Editing a nanobody against a SWIM zinc finger family protein

The target is a SWIM zinc finger family protein from Magnetococcales.

Target sequence: MKELSFLVQNSNDEPHYTVTIRKEKRNVTAFCTCPQGGAGLLCKHRLSLLSGKAKMVIGDNADEVKQITSWIAWTDVGNALNKLAHIQKEIKKAEKEVEEANAGLEKVKQALADARQVLIKAMGD

Starting nanobody, numbered sequentially along the chain: QVQLQESGGGLVQAGGSLRLSCAASGSSISSNQVGWYRQAPGKEREFVAAISRVVKGAYADSVKGRFTISRDNAKNTVYLQMNSLKPEDTAVYYCAVRIWDEENTEYWGQGTQVTVSS

Predicted structure:
């Protein structure tokens, strides 16, 4: 049984919350005292720490967040996080494709506008 | 169906190095958790190292600083570099893949023997 606790805050306007992460063999559990954690919902505090990010940690043990990455290896939590990361990458790829398509559309719209001006001039003379 | 082919095991003297390879087919290692386990005679199979999209390298305490897991996504292959080998590292080493789908299915290689003589 291994356990780590972190004092966290997302922004200066929020209260401080405590995230507790436990490991027993291949089982990882995480709890947070924030309102979303108490309601049984996934909160940004736990997601951040399970992803190895220490930005929200306001206590003096931010460097211990690195241990969490090792704990989730070969666990259901680690597998779920790996799935999330894969899907997030696919979303970013799709968003970039949409951005490129929109840029291409604007370029063709400008070309249409230019072609119409050429036609107007040709008909004038 | 994922298939795993391990290679690189053998006999080595204490203090030596070996590099194990695990070539995967049927699924991409870049999308899955890949790990190494080992089993010595009379002992339970134990975790050695793992790598995934979110876990860049996790190690058992007994091998930290001596072993390095890495991957080559183009070759769909995972490696275990084993340095400063000790007789207690003697075991059959297994490559394993854990699929991120709903079933959390695990596929295992056949194992490769590593023997470290004193």
């Amino acid at each position: 049984m291994k356990e780590l606790s972190f004092l966290v805050q997302n922004s200066n306007d929020e209260p401080h919350y405590t995230v507790t992460i436990r490991k027993e063999k291949r089982n990882v559990t995480a709890f947070c005292t924030c309102p979303q954690g108490g309601a049984g919902l996934l909160c940004k505090h736990r997601l951040s720490l399970l992803s190895g990010k220490a930005k929200m940690v306001i206590g003096d043990n931010a460097d211990e967040v690195k241990q969490i990455t090792s704990w989730i290896a070969w666990t259901d939590v680690g597998n779920a996080l790996n799935k999330l990361a894969h899907i997030q990458k696919e979303i970013k790829k799709a968003e970039k494709e949409v951005e490129e398509a929109n840029a291409g559309l604007e370029k063709v719209k400008q070309a249409l506008a230019d072609a119409r001006q050429v036609l107007i001039k040709a008909m004038g003379d | 169906q994922v298939q795993l082919q391990e290679s690189g095991g053998g006999l080595v003297q204490a203090g030596g190095s070996l590099r194990l390879s695990c070539a995967a087919s049927g699924s991409s290692i870049s999308s899955n958790q890949v790990g190494w386990y080992r089993q010595a005679p009379g002992k339970e199979r134990e975790f050695v190292a793992a790598i995934s999209r979110v876990v860049k390298g996790a190690y058992a305490d007994s091998v930290k600083g001596r072993f390095t897991i890495s991957r080559d996504n183009a070759k769909n292959t995972v490696y275990l570099q084993m340095n400063s080998l000790k007789p207690e590292d003697t075991a059959v080493y297994y490559c394993a893949v854990r699929i991120w789908d709903e079933e959390n299915t695990e596929y295992w290689g056949q194992g490769t023997q590593v023997t470290v003589s004193s």

Every structure and every effect on binding described here is predicted by computation, not measured.

Design 1 makes the edit p.Arg98Leu in CDR3. The binder's arginine forms a salt bridge with target Asp76, hydrogen bonds to the backbone of target Trp74 and Thr75, and rests against target Trp74 and Asn79, though it also lies near the like-charged target Arg26. Computed binding goes down, and the starting design remains the running best. The variant cannot be placed reliably on the target. Leucine can supply neither the charge nor the side-chain hydrogen bonds, which probably outweighs any relief from repulsion.

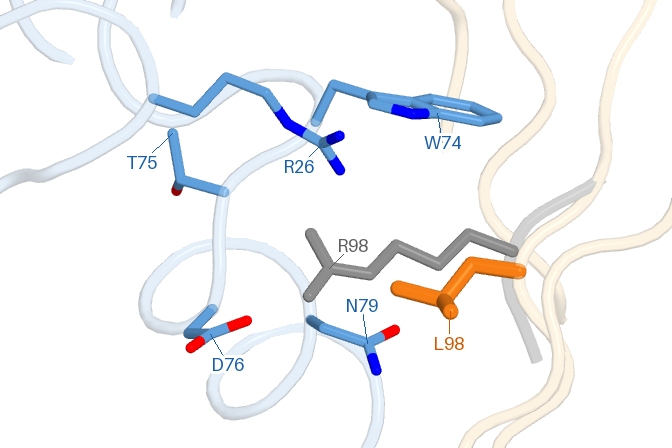
The edit p.Arg98Leu laid onto the earlier pose, with the old side chain gray, the new one orange, and target Arg26, Trp74, Thr75, Asp76 and Asn79 blue. Here and below, any dashes link polar atoms that lie close in one sampled model; some don't hold up in repeat predictions, and the text doesn't count them.

Design 2 carries p.Arg53Leu in CDR2. This arginine touches target Ala85 and His86, hydrogen bonds to the latter, has a backbone hydrogen bond with target Asn82, and sits close to target Lys89. The variant is a better predicted binder and becomes the running best. Leucine keeps the backbone bond and lies against target Asn82, Ala85 and His86. The likely benefit is that it covers this helix surface without placing a positive charge beside the lysine.

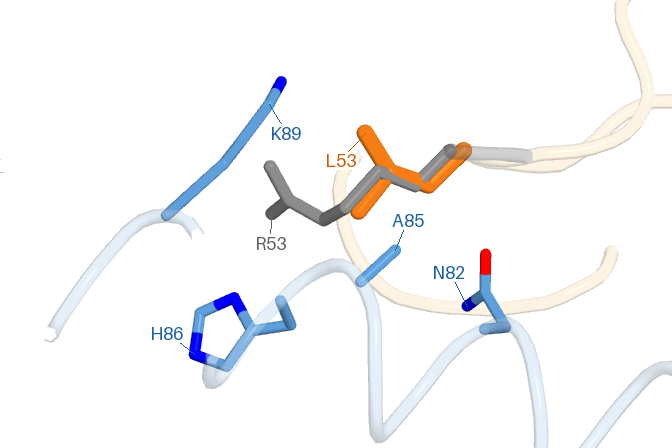
The edit p.Arg53Leu with target Asn82, Ala85, His86 and Lys89.

Design 3 combines p.Ala50Ile/p.Glu106Gln. Binder Ala50, in CDR2, only grazes target Ala73 and Trp74, while Glu106, in CDR3, forms a salt bridge with target Arg26. The pair is predicted to impair binding and is dropped. Isoleucine meets target Ala73 and Trp74, and glutamine also touches the tryptophan, but the salt bridge is gone, as is the hydrogen bond from binder Tyr37 to target Trp74. These polar losses may outweigh the added packing, although this design cannot separate the two edits.

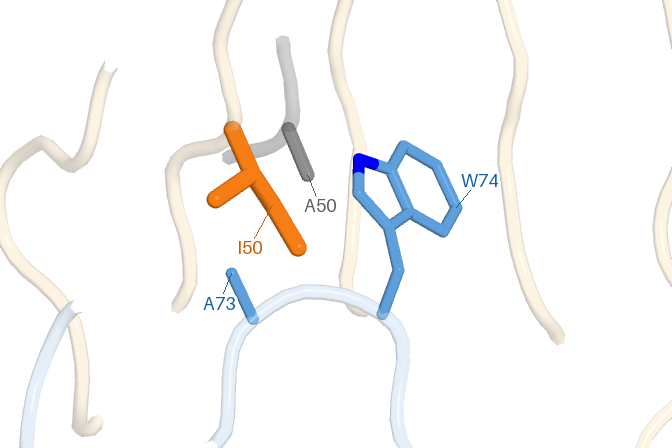
The edit p.Ala50Ile beside target Ala73 and Trp74.

Design 4 introduces p.Ala58Asn/p.Trp100Tyr. In the running best, Ala58 of CDR2 contacts target Ser70, and Trp100 of CDR3 leans on target Asn79 and Lys83. The result is inferior by the score, so neither edit is kept. Asparagine reaches target Ala73 as well as Ser70, while tyrosine retains only target Lys83. Either the extra bulk at binder position 58 or the reduced contact at 100 could be responsible.

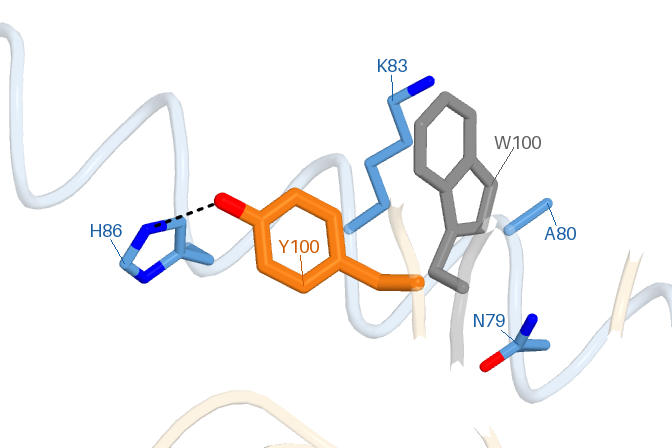
The edit p.Trp100Tyr with target Asn79, Ala80, Lys83 and His86.

Design 5 changes only the alanine that touches target Ser70, with p.Ala58Leu. This is a poorer predicted binder than the running best. Leucine finds no new partner, and the backbone hydrogen bonds from binder Ser31 to target Asn82 and from binder Ile99 to target Asn79 disappear. A larger side chain here may nudge the nanobody out of position.

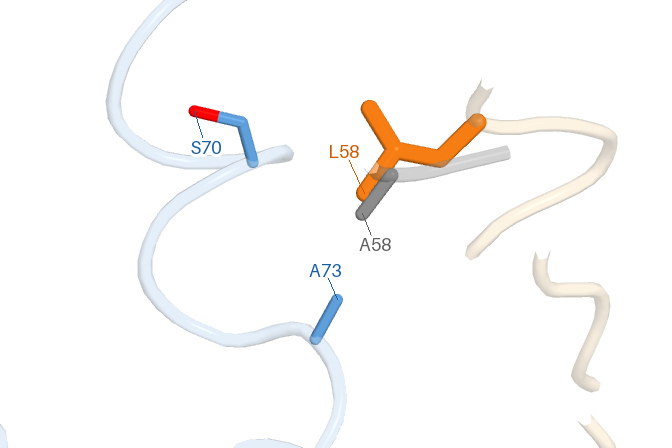
The edit p.Ala58Leu near target Ser70 and Ala73.

Design 6 pairs p.Gly35Asn/p.Leu53Phe. Gly35 of CDR1 has only marginal contact with target Trp74, and binder Leu53 covers target Asn82, Ala85 and His86. Computed binding goes down sharply, and both edits are discarded. No dependable model of the complex emerges, so contacts cannot explain the fall. Both edits add bulk, making crowding plausible at either site.

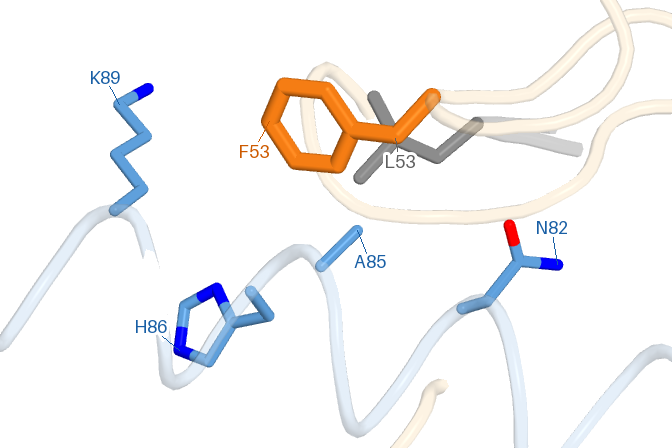
The edit p.Leu53Phe with target Asn82, Ala85, His86 and Lys89.

Design 7 makes p.Asn32Ser/p.Ile99Asp. Asn32 of CDR1 scarcely reaches target Asn82, and Ile99 of CDR3 hydrogen bonds through its backbone to target Asn79. Computed binding is about unchanged, and the running best stands. Serine stays just as peripheral, and aspartate keeps the backbone bond. Elsewhere, binder Ser31 gains a hydrogen bond to target His86 while some other contacts lapse. Neither edited side chain engages the target closely, which may explain the tolerance.

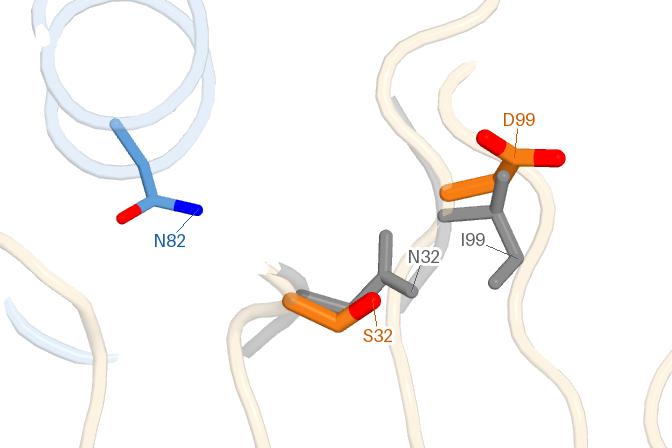
The edits p.Asn32Ser/p.Ile99Asp with target Asn82.

Design 8 applies p.Ala58Tyr to the CDR2 alanine beside target Ser70. The edit is predicted to impair binding and is not retained. The ring touches target Ser70 and Ala73, but binder Ser31 and Ile99 lose the same backbone bonds as in design 5. Every larger residue tried here accompanies a decline, two of them as single edits, which suggests that the site needs a small side chain.

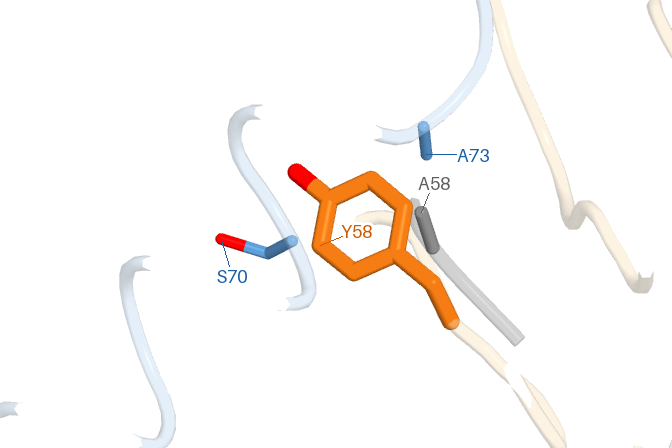
The edit p.Ala58Tyr near target Ser70 and Ala73.

Design 9 carries p.Val55Ile/p.Arg98Phe. Val55 of CDR2 nestles against target Thr69, Ile72 and Ala73, while binder Arg98 holds its salt bridge with target Asp76 and its bonds to the neighboring target backbone. The variant is a far poorer predicted binder and is set aside. Its placement on the target is uncertain. Design 1 makes the lost arginine the natural suspect, but this pair alone cannot assign the blame.

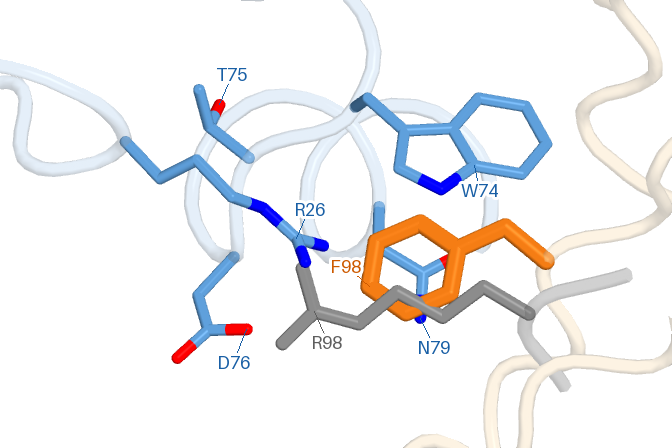
The edit p.Arg98Phe with target Arg26, Trp74, Thr75, Asp76 and Asn79.

Design 10 combines p.Gln33Glu/p.Trp100Phe. Gln33 of CDR1 touches target Trp74 and Asn79, hydrogen bonding to Asn79 and to the backbone of Trp74. Binder Trp100 contacts target Asn79 and Lys83. Computed binding goes up, and both edits join p.Arg53Leu in the running best. Glutamate keeps the interactions with target Trp74, phenylalanine lies against target Lys83 and His86, and both let go of target Asn79. Binder Ser31 and Glu106 gain hydrogen bonds to target His86 and Trp74, respectively, while binder Arg98 and Ile99 lose bonds involving backbone. The smaller ring may fit the helix better, or the acid may suit a site with basic residues nearby; neither edit can be credited alone.

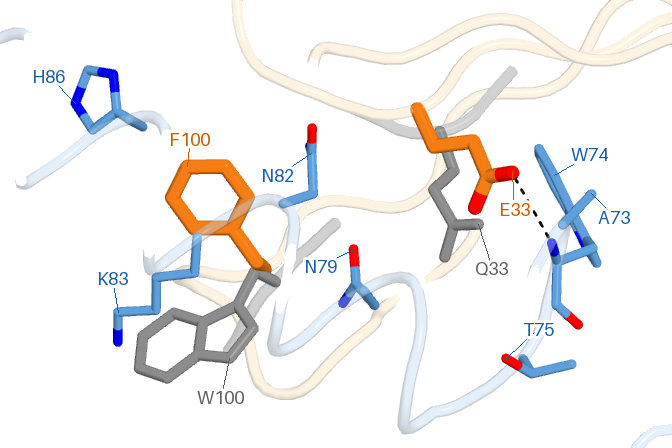
The edits p.Gln33Glu/p.Trp100Phe with target residues including Trp74, Asn79, Lys83 and His86.

Design 11 makes p.Val55Ile by itself, where the binder's valine now touches target Ile72 and Ala73. By the score it is about level with the running best, and valine stays. Isoleucine additionally reaches target Thr69, to no evident benefit. This patch seems to accept either branched hydrophobic residue, which points further toward p.Arg98Phe as the problem in design 9.

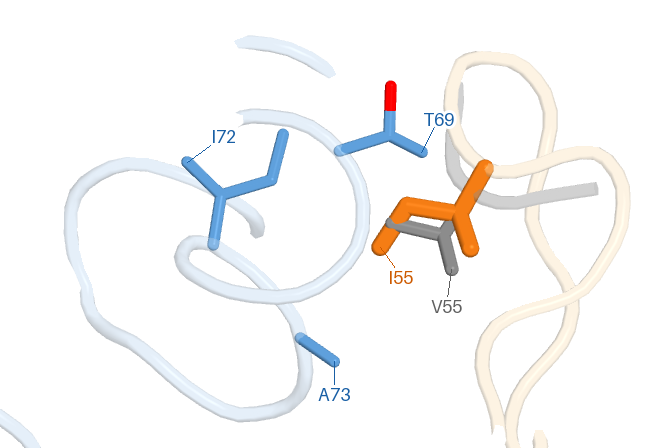
The edit p.Val55Ile beside target Thr69, Ile72 and Ala73.

Design 12 introduces p.Val54Thr in CDR2, where valine sits against target Leu81 and Asn82. It is inferior by the score and is not carried forward. Threonine keeps only the contact with target Leu81. Since the two side chains are similar in shape, the probable cost is trading a methyl group for a hydroxyl next to a nonpolar leucine.

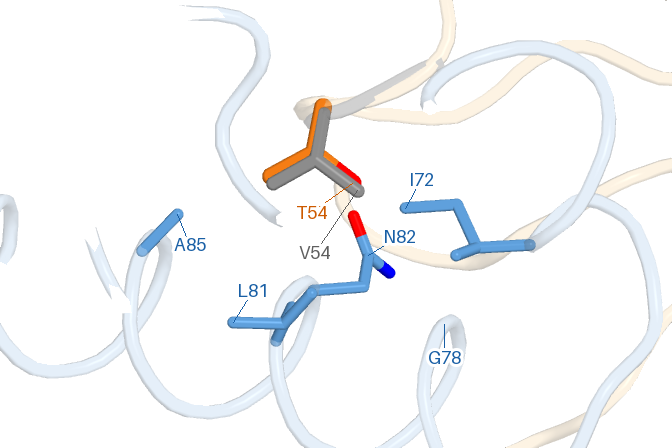
The edit p.Val54Thr with target Ile72, Gly78, Leu81, Asn82 and Ala85.

Design 13 carries p.Ala50Ile alone, at the alanine that just brushes target Ala73 and Trp74. Predicted binding hardly moves, so the running best is unchanged. Isoleucine makes fuller contact with both residues, and a few contacts appear elsewhere, showing that a busier interface need not rank higher. The result also implicates p.Glu106Gln in design 3, though the background sequence has changed since then.

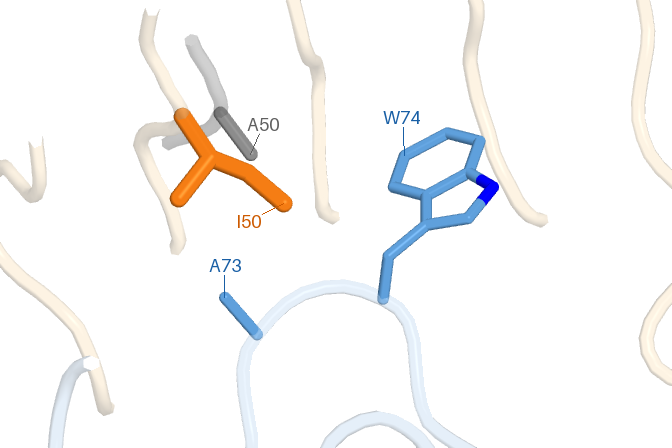
The edit p.Ala50Ile with target Ala73 and Trp74.

Design 14 applies p.Leu53Glu to the leucine lying over target Asn82, Ala85 and His86. Computed binding goes down, and leucine is kept. Glutamate preserves the backbone bond and forms a salt bridge with target Lys89, but gives up the leucine's packing. Leucine has now outranked residues of both charges, so nonpolar coverage appears to be worth more here than an ion pair that is probably exposed to water.

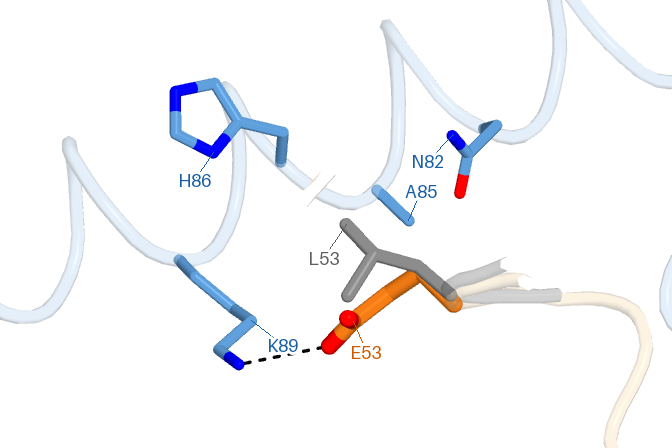
The edit p.Leu53Glu with target Asn82, Ala85, His86 and Lys89.

Design 15 makes p.Ile99Leu in CDR3, where the isoleucine no longer has any consistent contact with the target. The edit is predicted to improve binding and enters the running best. The backbone bond to target Asn79 returns. Neighboring binder Phe100 adds contact with target Asn82 and a backbone bond to target Lys83, and binder Glu106 settles against target Trp74. The effect is probably indirect: leucine branches farther from the backbone and may let the loop seat better. Aspartate brought no gain in the paired edit of design 7, so removing the branch may not be enough.

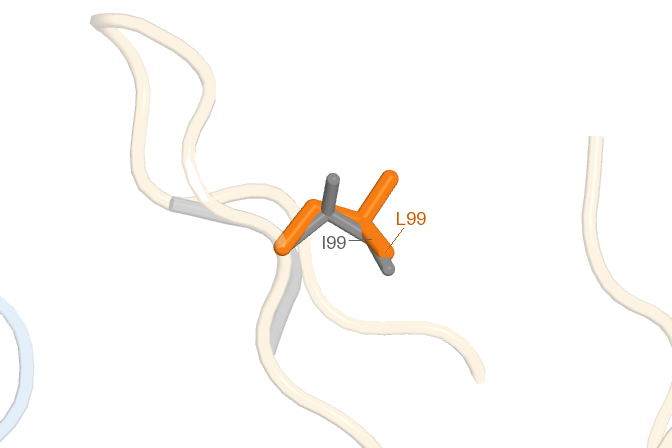
The edit p.Ile99Leu, with no target residue near enough to be drawn.

Design 16 introduces p.Ala50Leu, where the alanine now only skims target Ala73. The variant is a poorer predicted binder, and alanine stays. Leucine contacts target Ala73 and Trp74, but binder Val55, Ala58 and Arg98 lose their contacts with target Ala73, Ser70 and Asn79, respectively. Because isoleucine was tolerated, leucine's shape, more than its size, may be what displaces them.

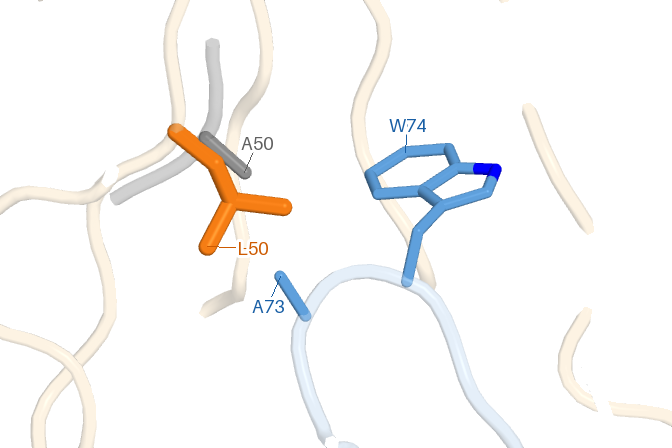
The edit p.Ala50Leu beside target Ala73 and Trp74.

The best overall is design 15, which carries p.Gln33Glu/p.Arg53Leu/p.Ile99Leu/p.Trp100Phe. It is a far better predicted binder than the start, and its interface is modelled with moderate confidence.

Final sequence: QVQLQESGGGLVQAGGSLRLSCAASGSSISSNEVGWYRQAPGKEREFVAAISLVVKGAYADSVKGRFTISRDNAKNTVYLQMNSLKPEDTAVYYCAVRLFDEENTEYWGQGTQVTVSS

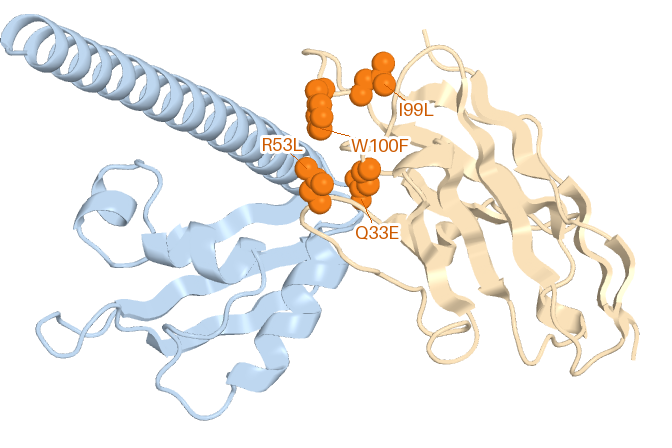
The whole final complex, with the target pale blue, the binder pale orange, and side chains that differ from the start as orange spheres.

The predictions favor a binder that surrounds target Trp74 and covers the adjoining helix from Asn79 to Lys89. Binder Glu33, Tyr37, Ala96, Arg98 and Glu106 enclose the tryptophan. Charge pairing seems to matter there: keep binder Arg98 for target Asp76 and, on less direct evidence, binder Glu106 for target Arg26. Along the helix, the predictions favor moderately sized nonpolar residues in the binder, namely Leu53 and Val54, with Phe100 supported only in combination with Glu33. Binder position 99 does best with leucine, apparently through loop shape, while 55 accepts valine or isoleucine and 50 accepts alanine or isoleucine.

In the binder, the predictions disfavor a hydrophobic replacement for Arg98, a charge at 53, a hydroxyl at 54, added bulk at 58, leucine at 50, and Asn35 together with Phe53. A new contact appears worthwhile only when it outweighs what it disturbs elsewhere.